User: Which surface does this nanobody cover on its target, the gamma-butyrobetaine hydroxylase-like N-terminal domain-containing protein?

The target sequence is MVIAWEDGHRSSYSAERLRWACPCAECRGEAGVPGRLARVKHLDPNELRVQDVSLVGQYALQVAFESGHATGLYTFVLLRALCDCAECQARRAAK

The starting nanobody is QVQLVESGGGSVQAGGSLRLSCAASGSSLSKYIFAWFRQAPGKGREGVAVIGYIIIYADAVKGRFTISQDNAKNTLYLQMNSLKPEDTAMYYCAARDLSNRPIRLFNDAYYDYWGQGTQVTVSS

Here is the predicted structure of the unmutated complex.
């Protein structure tokens, strides 16, 4: 998945990157309960392929994986923070 | 409502480039999310690129295709570089009104306005 931002920056996200960064309560955990992704080392290949992308409320993307996992709501703020290009990595290191 | 007319299709050898245009009339570009779809012979119609609040590309075209818009001309473009034979398809411009409801960005059922299509043929 590639996003071109209004400022001209381009971000590329693998399905694997998005799956492991899923912000939903099941994946991240909540209220002192570890999330599912903290308790597994590997995911089936169908968890690592994107099936669909939806625009939600004009502020976020919902990503559906081929496994049926679709509960992650990725805000554009989160997506920009997840960019792993060399420029973005350098900006984070300099803060 | 918006009316869409595609142009710029044609035949090109593999590795070549084409730029498709989608002229919009009847409404401002700012009121819509736009997408390019394509349909190869015997295949379903698939999303290629979306432009709205952000720009999103399908994996099959990333790094090769660029969607853009020119508000002064009320026109959308799809710049297609490094073309491959598998890019051969009828290319469609589509639009959807901005909404707070979820929109499946690469699903043709979520787009209400369509052009007639323009053919792109890439030979090896």
């Amino acid at each position: 998945m590639v996003i071109a931002w209004e400022d001209g920056h381009r971000s590329s996200y693998s399905a694997e990157r998005l799956r492991w960064a899923c912000p939903c309560a099941e994946c991240r955990g909540e209220a002192g309960v570890p999330g599912r992704l903290a308790r597994v080392k590997h995911l089936d290949p169908n968890e690592l392929r994107v099936q669909d992308v939806s625009l939600v409320g004009q502020y976020a993307l919902q990503v559906a994986f081929e496994s049926g996992h679709a509960t992650g709501l990725y805000t554009f703020v989160l997506l920009r923070a997840l960019c792993d290009c060399a420029e973005c990595q350098a900006r984070r290191a300099a803060k | 409502q918006v009316q869409l007319v595609e142009s710029g299709g044609g035949s090109v050898q593999a590795g070549g480039s084409l730029r498709l245009s989608c002229a919009a009339s009847g409404s401002s570009l700012s009121k819509y999310i736009f997408a390019w779809f394509r349909q190869a012979p015997g295949k379903g119609r698939e999303g290629v690129a979306v432009i709205g609040y952000i720009i999103i590309y399908a994996d099959a075209v990333k790094g090769r295709f660029t969607i853009s818009q020119d508000n002064a001309k009320n026109t959308l473009y799809l710049q297609m570089n490094s073309l491959k034979p598998e890019d051969t398809a009828m290319y469609y411009c589509a639009a959807r009104d901005l909404s707070n409801r979820p929109i499946r960005l690469f699903n043709d059922a979520y787009y209400d306005y369509w052009g007639q299509g323009t053919q792109v043929t890439v030979s090896s």

Expert: It covers a patch made mostly of beta strands, with adjoining loops and part of a helix. CDR2 lies along the target's first strand, while CDR3 meets the stretch from Asp52 to Gln58. Numbering runs sequentially along each chain, without an antibody scheme. None of these binders has been made or assayed, so every structure and binding effect here is a prediction.

User: Each step mutates the parent sequence, meaning the best design so far. Would Ile33Met+Ile103Tyr hurt the binder's grip on the target?

Expert: Yes, it is predicted to weaken binding. In the parent sequence, CDR1's Ile33 rests against target Leu55, and CDR3's Ile103 forms a backbone hydrogen bond with that same leucine. The variant has no reliable pose. Longer side chains might crowd this spot, but neither mutation can be singled out, and both are dropped.

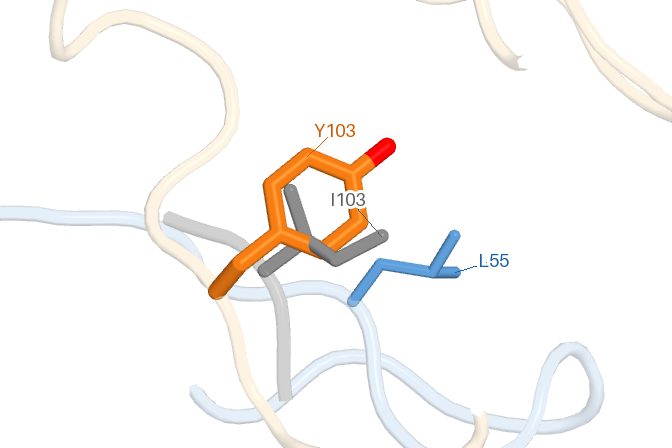
Ile103Tyr beside target Leu55, with the old side chain in gray, the new one in orange and the target in blue. In every panel, a dashed line is a polar contact in that particular model; the description keeps to bonds found in a majority of the models.

User: Tell me whether Leu105Trp+Phe106Tyr leaves binding better or worse than the parent sequence.

Expert: Worse, by prediction. In CDR3, Leu105 makes a backbone hydrogen bond to target Val53 and sits against Ser54 and Leu55, while binder Phe106 only grazes Val53. The variant's placement is too uncertain to read contacts from. Tryptophan may be too bulky here, though the added hydroxyl at 106 could also matter.

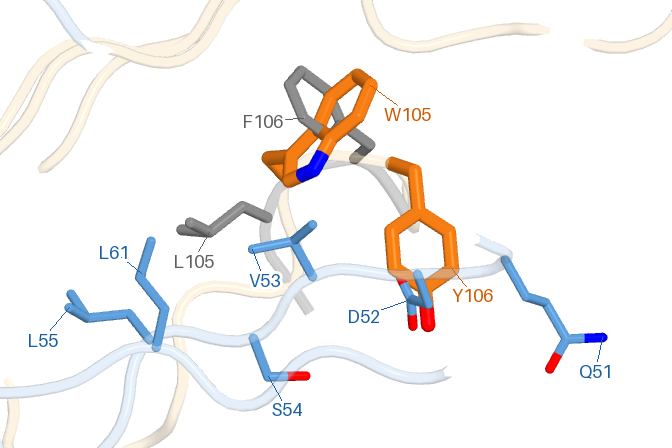
Leu105Trp+Phe106Tyr laid onto the earlier design's pose, near target Asp52, Val53, Ser54 and Leu55.

User: Summarise the binding consequence of Ile55Val+Tyr57Asp.

Expert: Essentially unaltered predicted binding. These CDR2 residues lie against target Ala4 and Val2, respectively, and hydrogen-bond to them backbone to backbone. The replacements keep the packing but lose those bonds. The contacts do not explain why this costs so little, and the parent sequence stays.

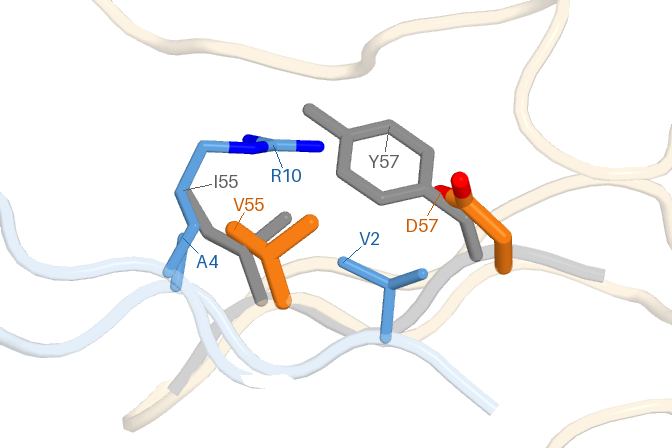
Ile55Val+Tyr57Asp with target Val2, Ala4 and Arg10.

User: True or false: Leu98Ile would outperform the parent sequence.

Expert: False, the two are predicted to tie. Either isomer at this CDR3 position just brushes target Gln58, so moving the side-chain branch probably changes little. Leucine stays.

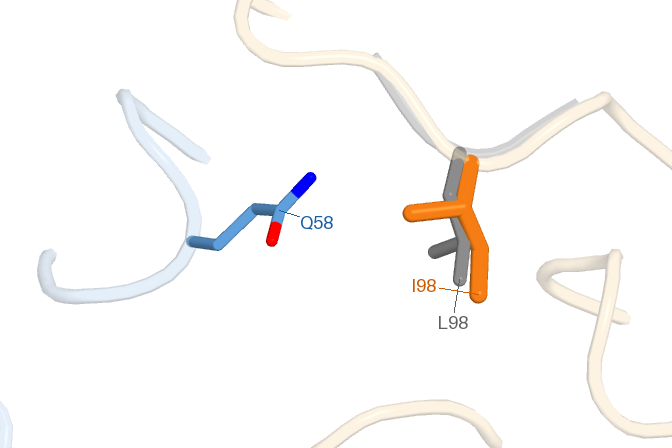
Leu98Ile near target Gln58.

User: Would Ile103Val loosen the binder's hold?

Expert: No, computed binding holds about steady. Valine preserves the backbone hydrogen bond to target Leu55. Both residues are nonpolar and beta-branched, which suits an extended backbone, so isoleucine's extra carbon seems dispensable. With no gain, the mutation is not kept.

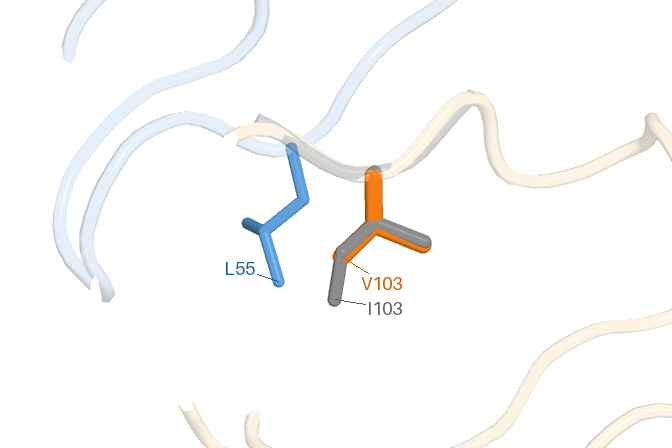
Ile103Val beside target Leu55.

User: Does Asp59Gln leave binding better or worse?

Expert: Neither; predicted binding looks about equal. CDR2's Asp59 hydrogen-bonds to the backbone of target Met1, whereas glutamine finds no lasting contact. That bond at the chain's tip apparently contributes little, perhaps because water competes for it. The parent sequence is unchanged.

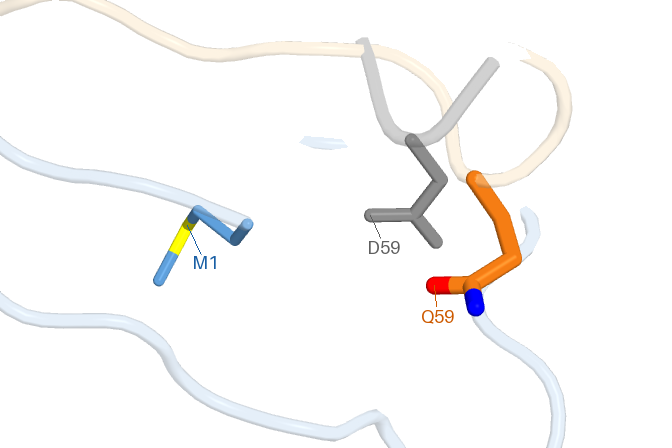
Asp59Gln near target Met1.

User: What is the binding consequence of Asp59Arg+Leu98Gly?

Expert: Reduced binding is predicted. The parent sequence has Asp59 bonded to target Met1 and Leu98 skimming target Gln58, but the variant cannot be placed with confidence. Each position tolerates a milder mutation, so the charge reversal, a floppier CDR3 or both may be responsible. The pair is discarded.

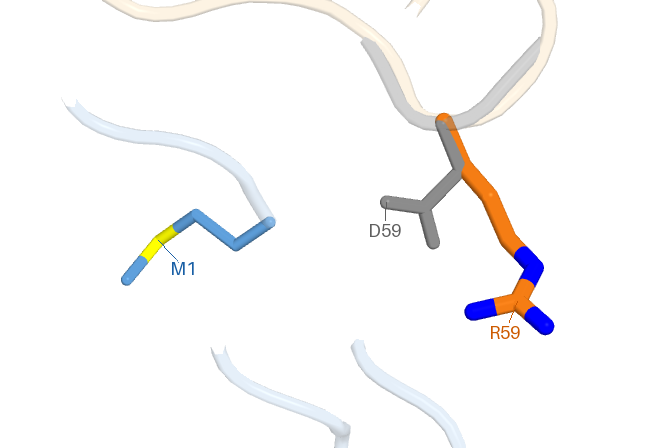
Asp59Arg near target Met1, with the variant laid onto the earlier design's pose.

User: True or false: Arg101Tyr would bind better than the parent sequence.

Expert: True, it is predicted to outperform it. CDR3's Arg101 hardly reaches target Leu55, while tyrosine lies across Leu55, Val56 and Gly57. A flat aromatic ring plausibly covers this largely nonpolar strand end better than a flexible, charged chain. This variant becomes the parent sequence.

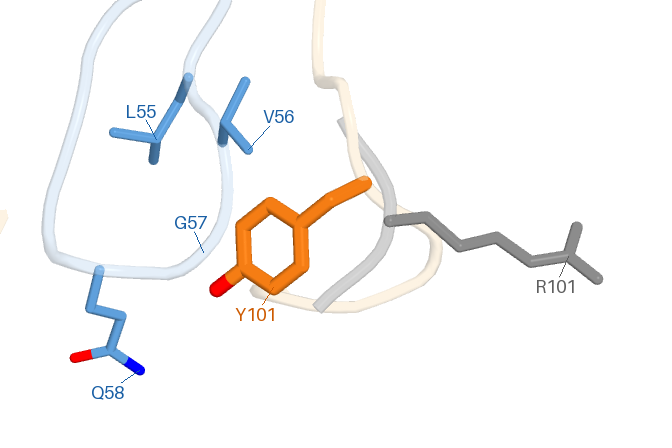
Arg101Tyr with target Leu55, Val56, Gly57 and Gln58.

User: Would Tyr53Lys+Ile54Gln hurt the grip?

Expert: No, it is expected to improve it. In CDR2, Tyr53 leans on target Gln58 and Phe76, whereas lysine lightly touches Glu6 and Gln58. Binder Ile54 contacts target Ile3 and Phe76, and glutamine contacts Trp5 and Phe76. Binder Leu98 also settles against Gln58.

Lysine may benefit from the acidic Glu6, although no salt bridge appears, and glutamine's amide can lie against aromatic rings. Neither mutation is isolated, and both are carried forward.

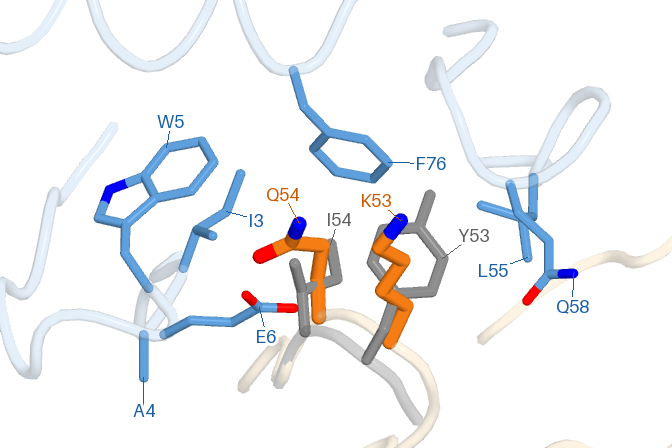
Tyr53Lys+Ile54Gln with target Ile3, Trp5, Glu6, Gln58 and Phe76.

User: Tell me whether Gln54Val+Asn100Pro makes binding better or worse.

Expert: Far worse, in the prediction. Binder residue 54 trades target Trp5 for Ile3 and Leu61 while keeping Phe76. In CDR3, Asn100 has no stable contact, and proline only skims target Gly57. Meanwhile, binder Ile55, Tyr57 and Asp59 lose their hydrogen bonds to the backbone of target Ala4, Val2 and Met1.

This suggests that CDR2 shifts along the first strand, through repacking around valine or proline's constraint on CDR3. Similar bonds go missing in earlier ties, so their loss is probably not the whole cause. Both mutations are rejected.

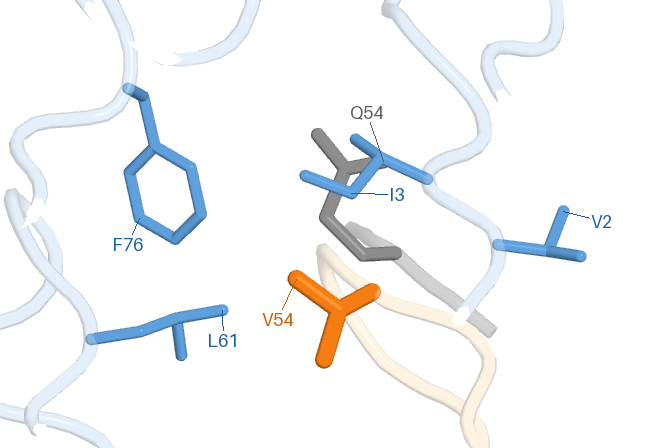
Gln54Val with target Val2, Ile3, Leu61 and Phe76, the old binder laid onto the new pose.

User: Summarise what Ile56Phe does to binding.

Expert: Predicted binding is about unchanged. CDR2's Ile56 touches target Met1 and Leu61, and phenylalanine reaches Ile3, Leu61 and Phe76. Binder Gln54 gains contact with Ile3 and binder Asn107 hydrogen-bonds to target Asp52, but binder Leu98 eases off Gln58. This hydrophobic patch seems to accept a ring without rewarding it, so isoleucine stays.

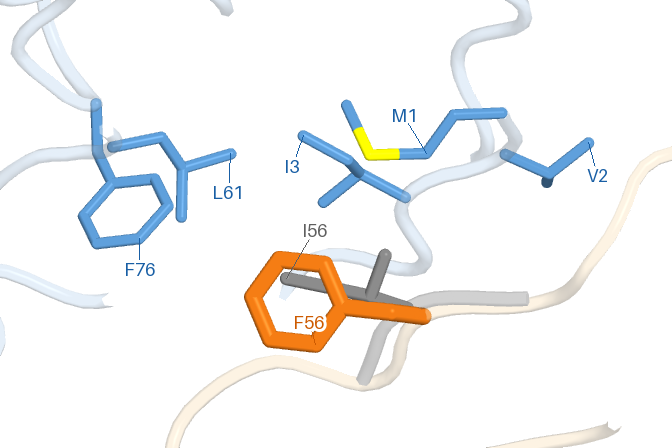
Ile56Phe among target Met1, Ile3, Leu61 and Phe76.

User: True or false: Ala58Val+Leu105Ile would outperform the parent sequence.

Expert: True, it is computed to bind better. CDR2 position 58 has no persistent target contact as either residue. Binder Leu105 by now rests only on target Val53; isoleucine keeps that contact and the backbone hydrogen bond, and also reaches Leu55. Beta-branching may suit this strand pairing, but an indirect contribution from valine cannot be excluded. Both join the parent sequence.

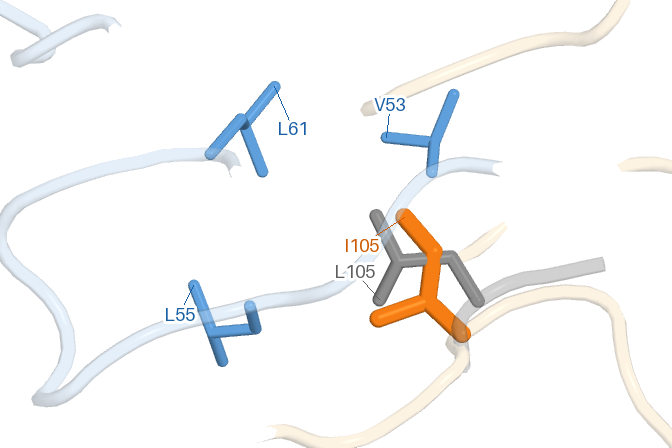
Leu105Ile with target Val53, Leu55 and Leu61.

User: Would Ile56Phe+Pro102Arg weaken binding?

Expert: No, modelled binding should hold about steady. Phenylalanine again exchanges target Met1 for Ile3 and Phe76, keeping Leu61. CDR3's Pro102 grazes target Ser54, Leu55, Val56 and Gln62, while arginine lies against Ser54 and hydrogen-bonds to it and Gln62. Binder Tyr101 gains hydrogen bonds to target Gly57 and Tyr59 but slips off Leu55.

The polar gains may be offset by lost packing and the cost of shedding water. The parent sequence stays.

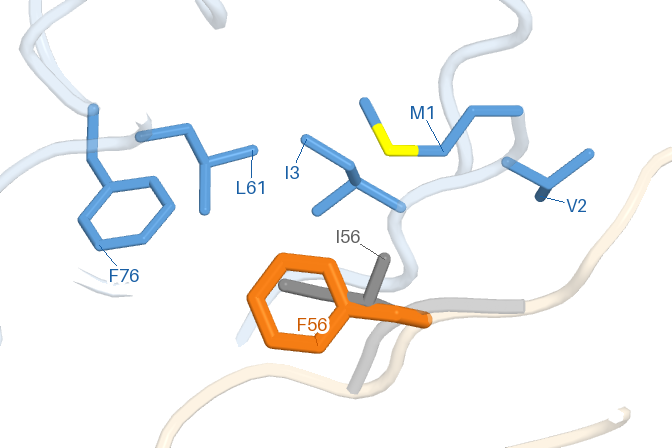
Ile56Phe with target Met1, Ile3, Leu61 and Phe76.

User: Is binding better or worse with Ile103Thr?

Expert: Worse, as predicted for this variant. The backbone hydrogen bond to target Leu55 survives, but binder Tyr101 loses its contact with that leucine. Threonine is shaped much like valine, which is tolerated on an earlier parent sequence, so polarity is the likelier problem. A nonpolar side chain here may help seat the neighbouring ring, and isoleucine is retained.

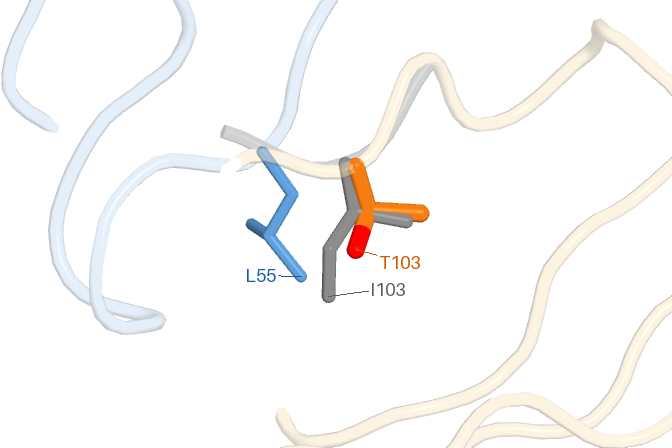
Ile103Thr beside target Leu55.

User: What is the consequence of Ser28Thr for binding?

Expert: No real change is predicted. Neither residue at this CDR1 position keeps contact with the target, so the added methyl group likely has nothing to act on. Serine stays.

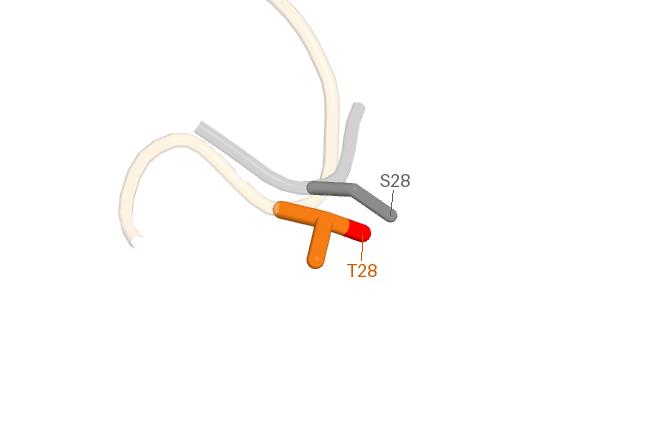
Ser28Thr, with no target residue close enough to be drawn.

User: True or false: Pro102Gly would beat the parent sequence.

Expert: False, it is predicted to underperform. Of proline's light contacts with target Ser54, Leu55, Val56 and Gln62, glycine keeps only Leu55. Binder Tyr101 also comes away from Leu55 and Gly57. Arginine is tolerated here alongside Ile56Phe, so proline itself seems inessential; glycine may simply leave the loop too flexible and bare. It is not kept.

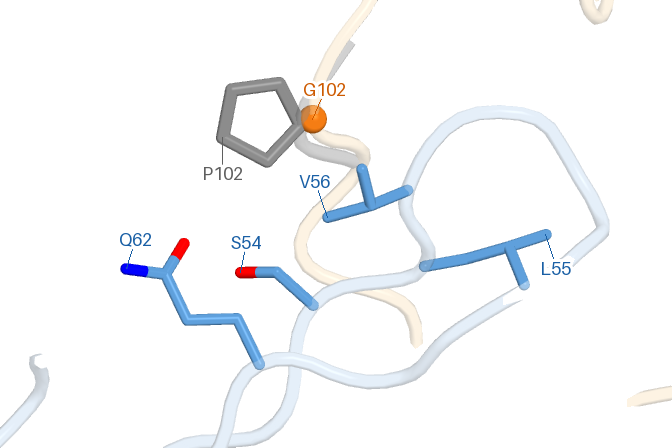
Pro102Gly with target Ser54, Leu55, Val56 and Gln62.

User: Which design is best overall, and what does this target want from a binder?

Expert: The best carries Tyr53Lys+Ile54Gln+Ala58Val+Arg101Tyr+Leu105Ile. It is predicted to bind far better than the start, with moderate confidence in the modelled interface.

Its sequence is QVQLVESGGGSVQAGGSLRLSCAASGSSLSKYIFAWFRQAPGKGREGVAVIGKQIIYVDAVKGRFTISQDNAKNTLYLQMNSLKPEDTAMYYCAARDLSNYPIRIFNDAYYDYWGQGTQVTVSS

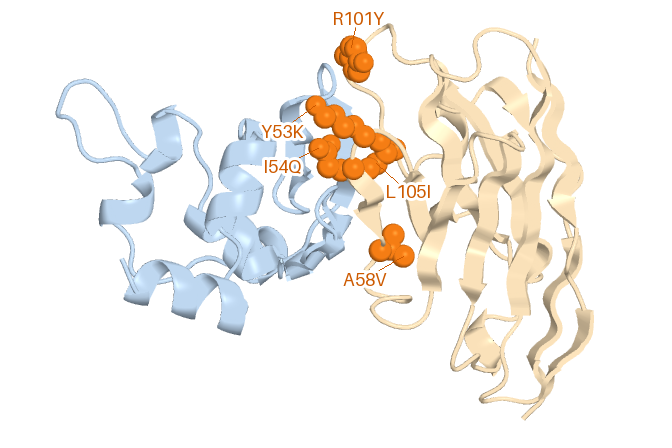
The whole final complex, with the target in pale blue, the binder in pale orange and the side chains that differ from the start as orange spheres.

The predictions favor a binder that pairs its backbone with two target strands and covers the nonpolar surface around them. In CDR2, Ile55 and Tyr57 pair with target Ala4 and Val2, though they tolerate substitution, and position 56 accepts either hydrophobic residue tried against target Leu61. Lys53 and Gln54 are favored together, the lysine beside target Glu6 and the glutamine against Ile3, Trp5 and Phe76. Framework Lys62 adds contacts with target Val2 and Ser12.

In CDR3, the predictions favor tyrosine at 101 over target Leu55, Val56 and Gly57, and nonpolar, beta-branched residues at 103 and 105, which pair with target Leu55 and Val53. The preference at 105 is seen only alongside Ala58Val. Binder Arg104 forms a salt bridge with target Asp52, but no step tests its importance.

They disfavor threonine at 103, glycine at 102 and especially Gln54Val+Asn100Pro. Large aromatics at 103 or 105, arginine at 59 and glycine at 98 are also suspect, though each appears only within a pair. Extra hydrogen bonds alone do not guarantee better predicted binding.